# Exploring a nanobody interface with a Salmonella LuxR-type domain

Our target is an HTH LuxR-type domain-containing protein from Salmonella enterica, and the sequence may cover just one domain of it. The site combines a largely hydrophobic helical surface with the extended stretch at the N-terminus.

Target sequence: MNNLAEISSLTPSEKQVLIDLAKGESVQAVANRTGKSIKTISTQKRMAYKKIGVNNDILFIYLLFGI

Starting nanobody: QVQLVESGGGLVQPGGSLRLSCAASGFTSSIDLMYWVRQAPGKGPEWLSHMDLKTGSAKYTDSVKGRFTISRDNAKNTLYLQMNSLKPDDTAVYYCVALQFSDALSTYWGQGTQVTVSS

The predicted pose of the binder on its target:
């Protein structure tokens, strides 16, 4: 079991962006599917990444799977 | 306590089929995503498929698309991987992985089930 215990400060929108990225969706794909701007999704991703302590997609995948 | 238990692995000839099961128990909150991941001897993990348990949507990596199907029982808490047209290159330990975004981001791994495709 791996976990990221320090994510209680994420908003519901930030959690959803992380879920979508964990599915392999790009920021553009999420924006298109949800009807939100690329800027909105990108900002939510950046805020979520800061809160979980990563600064790029590769580190996010490593964090998710305990690498 | 939280548990994922894979089953259904075994020895099968090339061209054969197997159905893997992943029984999930002890989860107090809903699971967001479930994955099938395999690891062949001497290789790193390969993500094969996932299902978004909220929407029921599924995706597959190119190497298994058209041959493998991820599904879930309507009674729930069991994820399946139907594997058809098996090849020797599919030989690996197959893992079920659950991702949960509650008050924490949590990732749970099963212990795996061995699939061997050989004549």
């Amino acid at each position: 079991m791996n976990n990221l215990a320090e994510i209680s400060s994420l908003t519901p929108s930030e959690k959803q962006v992380l879920i979508d990225l964990a599915k392999g969706e790009s920021v553009q794909a999420v924006a298109n599917r949800t009807g939100k701007s690329i800027k909105t999704i990108s900002t939510q991703k950046r805020m979520a990444y800061k809160k979980i302590g990563v600064n790029n997609d590769i580190l996010f995948i490593y964090l998710l799977f305990g690498i | 306590q939280v548990q994922l238990v894979e089953s259904g692995g075994g020895l099968v000839q090339p061209g054969g089929s197997l159905r893997l099961s992943c029984a999930a128990s002890g989860f107090t909150s809903s699971i967001d995503l479930m994955y099938w991941v395999r690891q062949a001897p001497g290789k790193g993990p390969e993500w094969l498929s996932h299902m978004d348990l909220k929407t029921g949507s599924a995706k597959y990596t190119d190497s298994v698309k058209g041959r493998f199907t991820i599904s879930r029982d309507n009674a729930k808490n069991t994820l399946y991987l139907q594997m058809n047209s098996l090849k020797p290159d599919d030989t690996a330990v197959y893992y079920c992985v659950a991702l949960q975004f509650s008050d924490a981001l949590s990732t749970y791994w099963g212990q795996g089930t061995q699939v061997t495709v050989s004549s």

Nothing here rests on a binding measurement: every structure and every effect is predicted. Numbering runs sequentially along each chain, without an antibody scheme.

At the outset, the binder's CDR1 and CDR2 meet target Ile19, Ala22 and Lys23. Its CDR3 runs along the target's N-terminal stretch and reaches helical residues including Leu18, Leu64 and Phe65. We compare each candidate with the working design, meaning the best one so far.

## Y108F

We begin by swapping CDR3 Tyr108 for phenylalanine, which is predicted to leave binding essentially unchanged. Either ring rests against target Met1, suggesting that the hydroxyl adds little. Binder Leu105 loses its packing against target Leu4, at no evident net cost. We keep tyrosine.

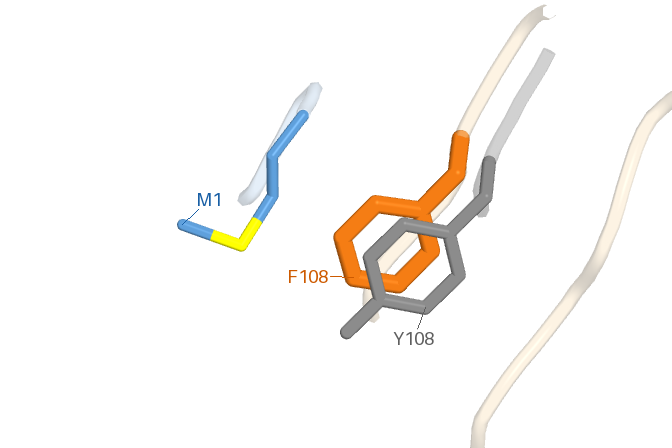
Y108F beside target Met1, with the old side chain in gray, the new one in orange and the target in blue. Here and below, any dashes link polar atoms that lie close in one sampled model; a bond that most other predictions lack is treated as absent in the text.

## Y35K

Lysine in place of CDR1 Tyr35 is predicted to weaken binding sharply. The tyrosine does two jobs: it hydrogen-bonds to the backbone of target Ala22 and lies against target Phe65. The candidate has no reliable bound structure, so we must reason from the old contacts. Lysine probably cannot replace the ring, and it brings a charge to a nonpolar surface. Tyr35 stays.

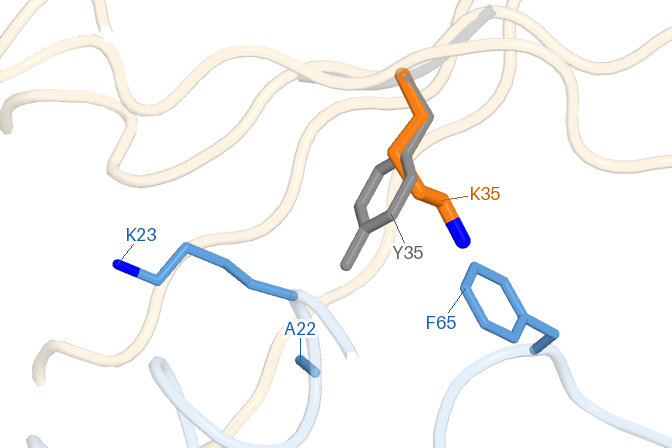
Y35K overlaid on the earlier pose, with target Ala22, Lys23 and Phe65.

## T107Q

Next, CDR3 Thr107 becomes glutamine, and predicted binding weakens greatly. Threonine links two parts of the target, pairing backbone to backbone with Asn2 and hydrogen-bonding to the main chain of Leu64. The candidate cannot be placed with confidence, but glutamine may simply be too long for that arrangement. We discard it.

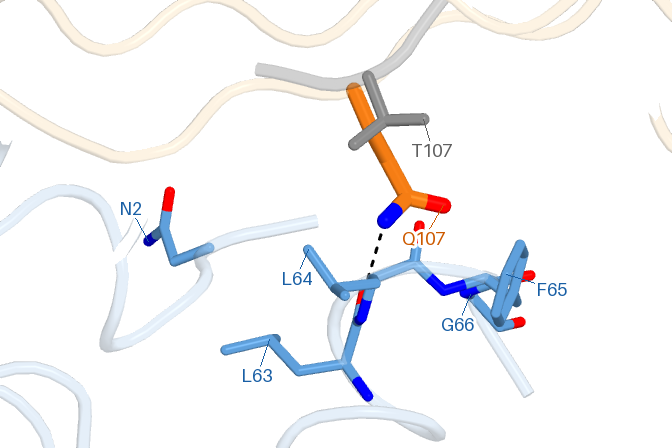
T107Q with target Asn2, Leu63, Leu64 and Phe65.

## D32N, D103S and T107V

This candidate combines D32N in CDR1 with D103S and T107V in CDR3. It is predicted to bind far more weakly, and we set it aside. In the working design, Asp32 touches target Ile19, while Asp103 only grazes target Ile7 and Ser8. Valine resembles Thr107 in shape but lacks its hydroxyl, which could cost the hydrogen bond to target Leu64. With three swaps and no trustworthy new structure, we cannot assign the blame.

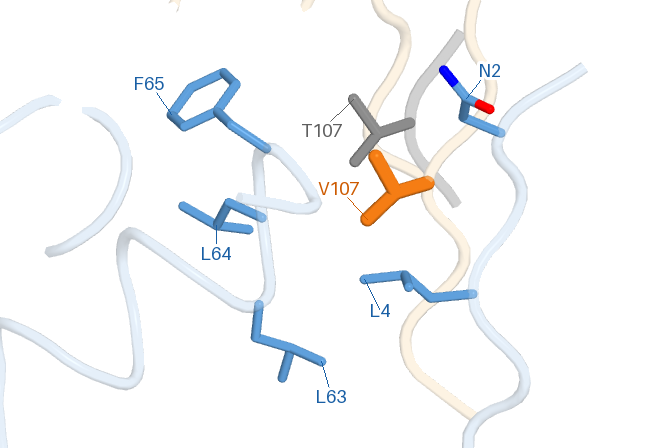
T107V with target Asn2, Leu4, Leu63, Leu64 and Phe65.

## L99K

Changing CDR3 Leu99 to lysine is predicted to weaken binding severely. The leucine sits against target Leu64, one hydrocarbon side chain meeting another. Where the lysine would settle is uncertain, but taking its charge out of water to make that contact would probably be costly. We retain leucine.

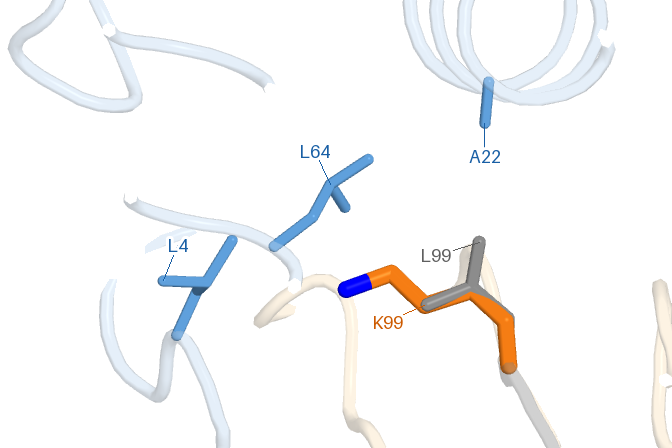
L99K overlaid on the earlier pose, with target Leu4, Ala22 and Leu64.

## L33I, S102Q and A104L

Here L33I in CDR1 comes with S102Q and A104L in CDR3, and the prediction is much weaker binding. Binder Leu33 normally spans target Ile19, Ala22 and Lys23. The backbone of Ser102 bonds to target Lys15, and Ala104 skims the target's strand. Altered branching at 33 or extra bulk in CDR3 could spoil the fit, but there is no dependable model of the complex to tell us which. None of these swaps is kept.

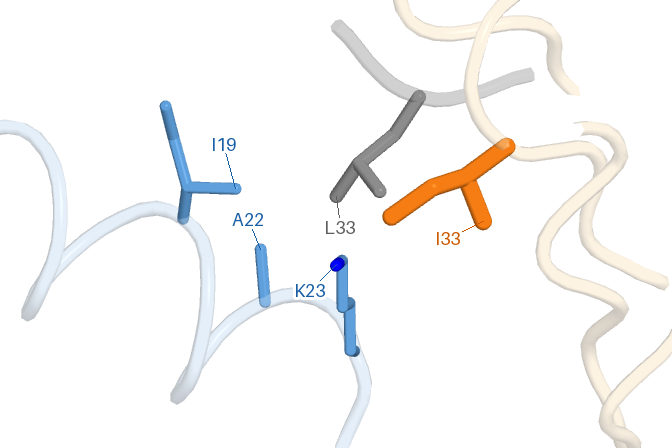
L33I with target Ile19, Ala22 and Lys23.

## S102G

Replacing CDR3 Ser102 with glycine is predicted to strengthen binding. The hydrogen bond to target Lys15 survives, since it uses the binder's backbone. Next door, binder Asp103 gains a main-chain hydrogen bond with target Ile7, although Leu105 stops packing against target Leu4.

Glycine allows backbone angles that other residues find difficult, so it may let the loop settle more closely along the target. This candidate becomes the working design.

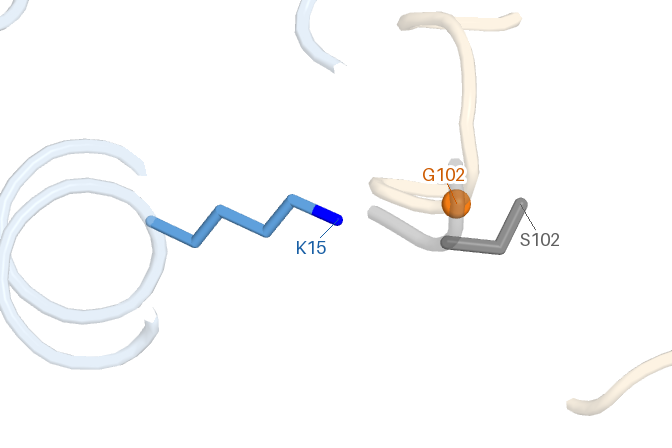
S102G beside target Lys15.

## T28I, A58T and L105V

Now each loop gets a swap: T28I in CDR1, A58T in CDR2 and L105V in CDR3. Together they are predicted to strengthen binding, and all three carry forward.

Positions 28 and 58 make no lasting target contact before or after. At 105, the shorter valine still touches target Ile7, but gives up leucine's contacts with target Leu63 and Leu64 and its backbone bond with Ala5. Elsewhere, binder Pro45 gains contact with target Ile67, and binder Phe101 with target Leu64. This mixture does not clearly explain the gain, and no single swap can take the credit.

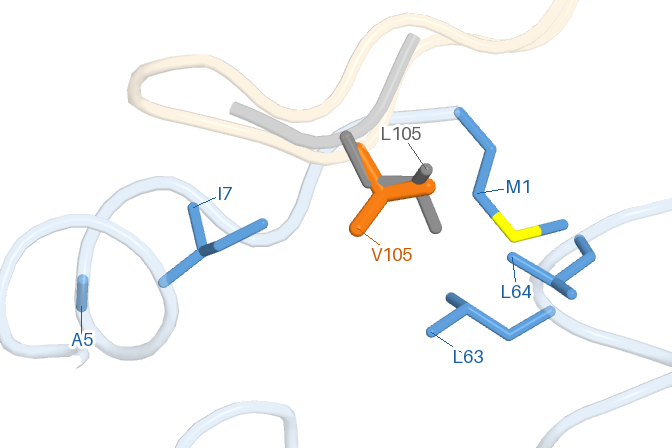
L105V with target Ala5, Ile7, Leu63 and Leu64.

## H50K

In CDR2, His50 becomes lysine, which is predicted to weaken binding substantially. Histidine lies against target Lys23, the residue that forms a salt bridge with binder Asp52. The new arrangement is unresolved, but a second positive charge could repel Lys23 or compete for the aspartate. His50 remains.

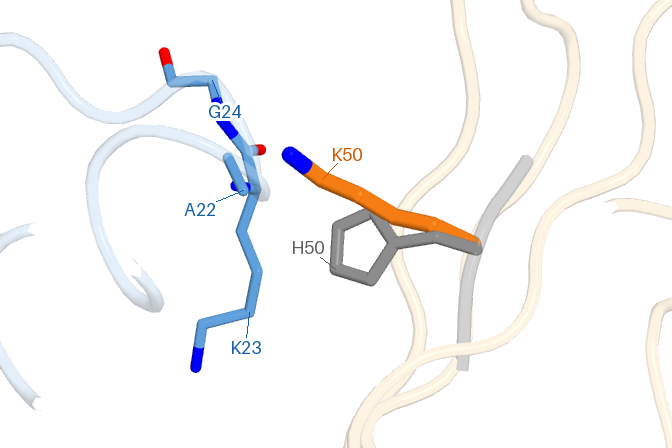
H50K overlaid on the earlier pose, with target Ala22, Lys23 and Gly24.

## A104T and V105L

This candidate puts threonine at CDR3 position 104 and returns leucine to 105. Predicted binding strengthens. Where alanine only brushed the target, Thr104 rests against target Glu6. Valine reached only target Ile7, whereas Leu105 touches target Leu4, Ile7, Leu63 and Leu64 and pairs with the backbones of Leu4 and Ala5.

The neighbors respond too. Binder Asp103 meets target Ser8, Thr107 regains its backbone bond with target Asn2, and Tyr108 returns to target Met1, although Phe101 loses target Leu64. The two swaps appear to seat CDR3 along the whole N-terminal stretch. We cannot separate their contributions, and both enter the working design.

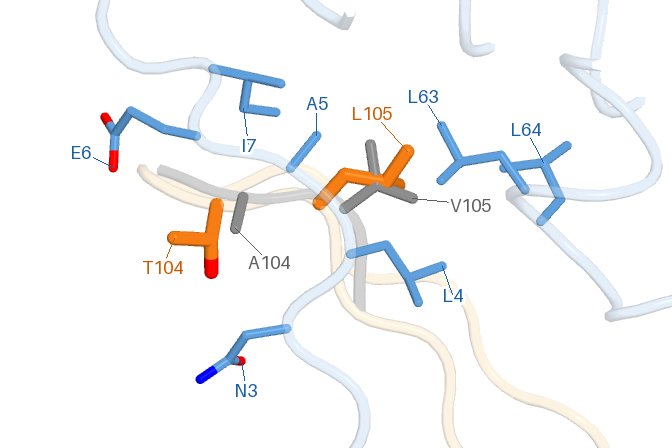
V105L and A104T with target Leu4, Ala5, Glu6, Ile7, Leu63 and Leu64.

## D32S and F101R

Pairing D32S in CDR1 with F101R in CDR3 is predicted to weaken binding greatly. Asp32 contacts target Ile19, and Phe101 nestles among target Ile7, Lys15, Leu18 and Ile19. No convincing complex emerges for the candidate. Arginine seems ill suited to a greasy patch bordered by lysine, though shortening residue 32 may also matter. We keep neither swap.

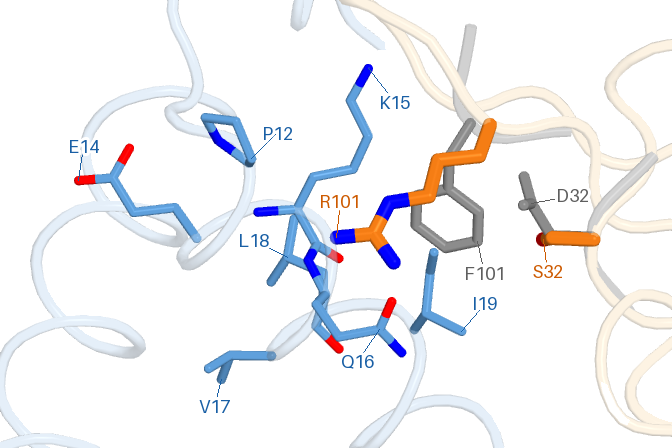
F101R and D32S overlaid on the earlier pose, with target residues including Lys15, Leu18 and Ile19.

## Y35R

We return to binder Tyr35, this time with arginine, and binding is predicted to be far weaker. Arginine has a flat end group and can donate hydrogen bonds, yet the candidate finds no clear binding position. As with lysine, the likely problem is a flexible, charged chain where a neutral ring bridged target Ala22 and Phe65. The working design stands.

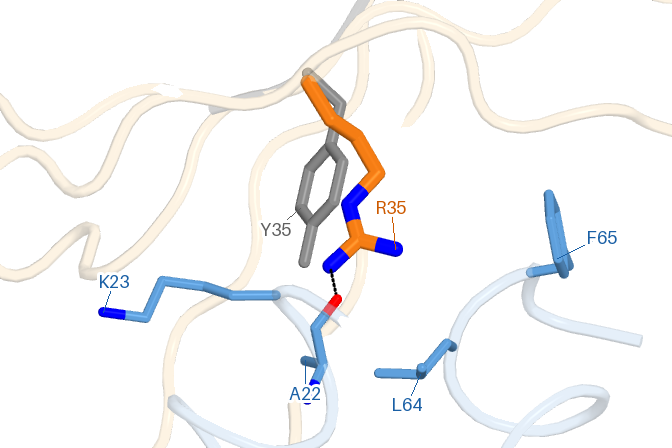
Y35R with target Ala22, Lys23, Leu64 and Phe65.

## L33R, D103S and T104S

With L33R in CDR1 plus D103S and T104S in CDR3, predicted binding weakens steeply. Arginine would bring positive charge to where Leu33 meets target Ile19, Ala22 and Lys23. The serines could also reduce the packing of Asp103 against target Ser8 and of Thr104 against target Glu6. These remain possibilities, since the candidate's placement is uncertain. We drop all three.

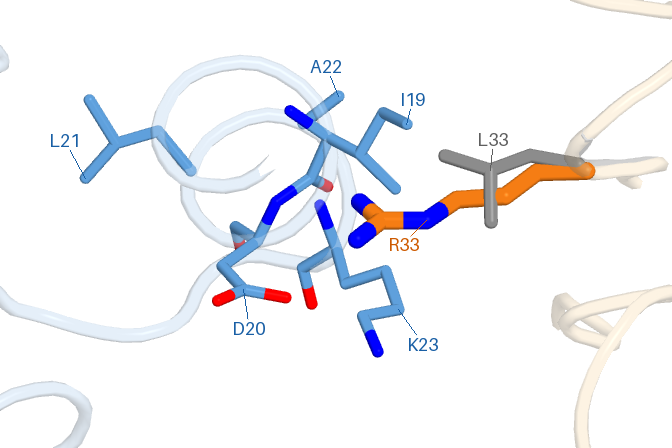
L33R overlaid on the earlier pose, with target Ile19, Ala22 and Lys23.

## F101Y, G102Y and D103K

Three adjacent CDR3 swaps, F101Y, G102Y and D103K, are together predicted to weaken binding by a wide margin. They add a hydroxyl to the ring facing target Leu18 and Ile19, and bulk where glycine bonds to target Lys15. They also reverse the charge where the loop pairs with target Ile7 and Ser8. Any of these might disturb the loop, and we have no reliable new contacts to inspect. The candidate is rejected.

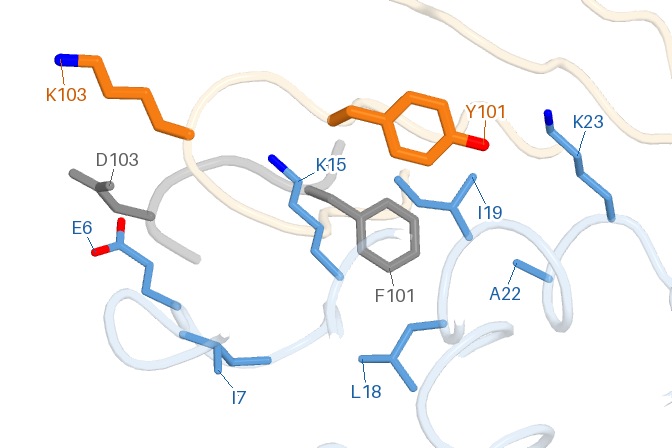
F101Y and D103K with target Glu6, Ile7, Lys15, Leu18 and Ile19.

## V97A

Swapping CDR3 Val97 for alanine is predicted to weaken binding drastically. Valine joins binder Tyr35 and Trp109 around target Phe65. Alanine removes just two carbons, yet the complex is no longer confidently modelled. A plausible reading is that it leaves a gap in a snug hydrophobic cluster. Valine stays.

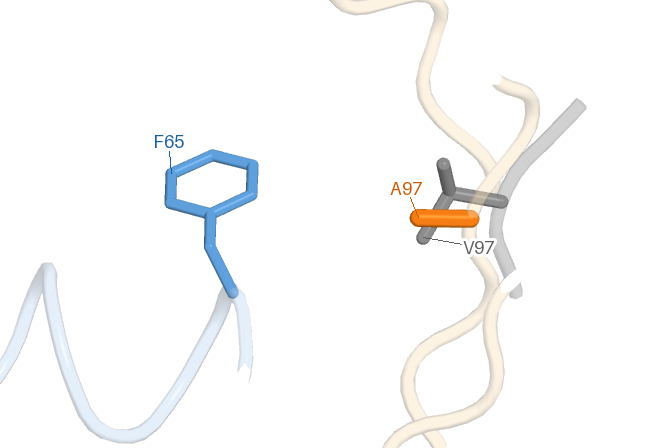
V97A beside target Phe65.

## L33F

Phenylalanine replaces CDR1 Leu33, and the predicted result is a large loss of binding. Both residues are hydrophobic, so that property alone seems insufficient against target Ile19, Ala22 and Lys23. We lack a secure structure for the candidate, but the rigid ring may be too bulky for this spot. We keep leucine.

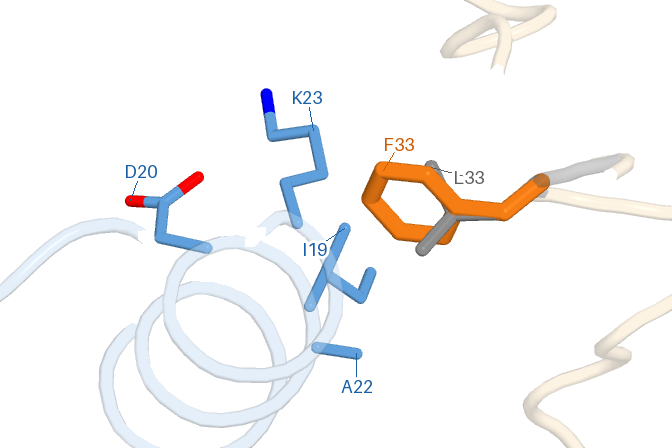
L33F overlaid on the earlier pose, with target Ile19, Asp20, Ala22 and Lys23.

## K59R, L105M and S106L

This candidate joins K59R in CDR2 to L105M and S106L in CDR3, and is predicted to bind much more weakly. Lys59 only skirts target Lys23 and Gly24. Leu105, however, bridges the target's strand and helix, and Ser106 hydrogen-bonds to target Asn3. Methionine may fill the space less well, or losing the serine hydroxyl may hurt. The new geometry is unsettled and the cause unisolated, and we adopt none of the swaps.

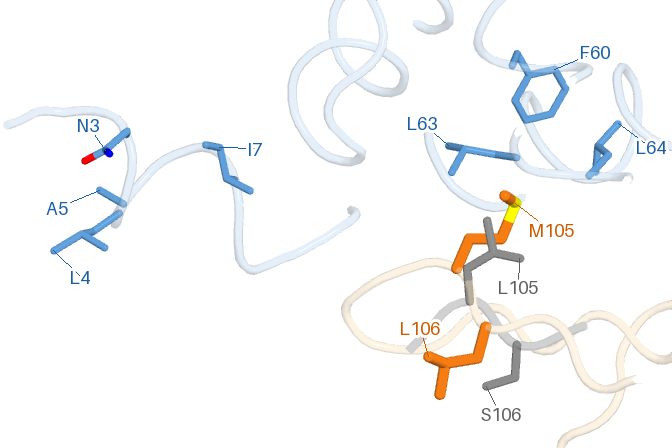
L105M and S106L with target Asn3, Leu4, Ile7, Leu63 and Leu64.

## Y35E and F101D

Introducing glutamate at CDR1 position 35 and aspartate at CDR3 position 101 is predicted to weaken binding severely. The binder loses the ring against target Phe65 and the ring against target Leu18 and Ile19, and no credible complex results. Carboxylates probably make poor partners for these nonpolar surfaces, though we cannot apportion the loss. Both rings stay.

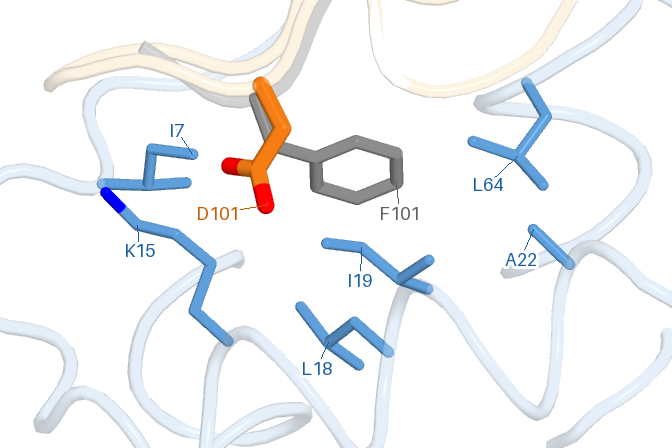
F101D overlaid on the earlier pose, with target Ile7, Lys15, Leu18 and Ile19.

## The final design

The best design is the one reached with A104T and V105L: QVQLVESGGGLVQPGGSLRLSCAASGFISSIDLMYWVRQAPGKGPEWLSHMDLKTGSTKYTDSVKGRFTISRDNAKNTLYLQMNSLKPDDTAVYYCVALQFGDTLSTYWGQGTQVTVSS

It differs from the start by T28I, A58T, S102G and A104T, with position 105 back at leucine. It is predicted to bind far more strongly than the starting nanobody, and its interface is modelled with confidence.

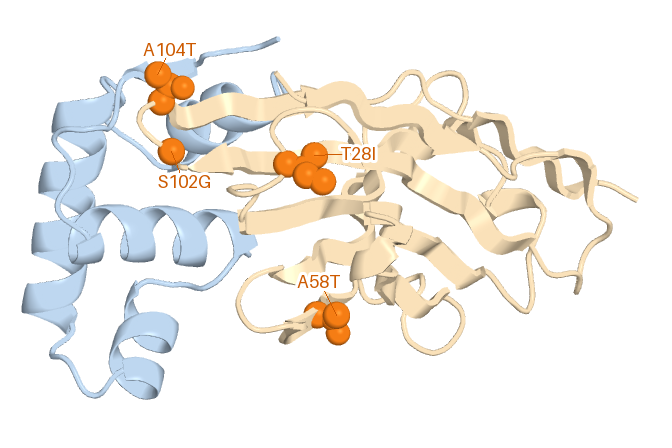
The final complex, with the target in pale blue, the binder in pale orange and the side chains that differ from the start as orange spheres.

## What this target wants from a binder

On the helical surface, the predictions favor well-fitted hydrophobic side chains. Binder Tyr35, Val97 and Trp109 surround target Phe65, with the tyrosine also bonding to target Ala22. Leu99 meets target Leu64, Phe101 covers target Leu18 and Ile19, and Leu33 fits beside target Ala22. Around target Lys23, the favored design retains binder His50 and acidic Asp52.

Along the target's N-terminus, they favor a CDR3 that pairs backbone to backbone, with glycine at 102, threonine and leucine together at 104 and 105, and a small, polar threonine at 107. Position 108 appears to accept tyrosine or phenylalanine.

The predictions argue against positive charge at binder positions 35, 50 and 99, and against phenylalanine at 33, alanine at 97 and glutamine at 107. Charge at 33 or 101 also looks unfavorable, although that evidence comes only from combined swaps.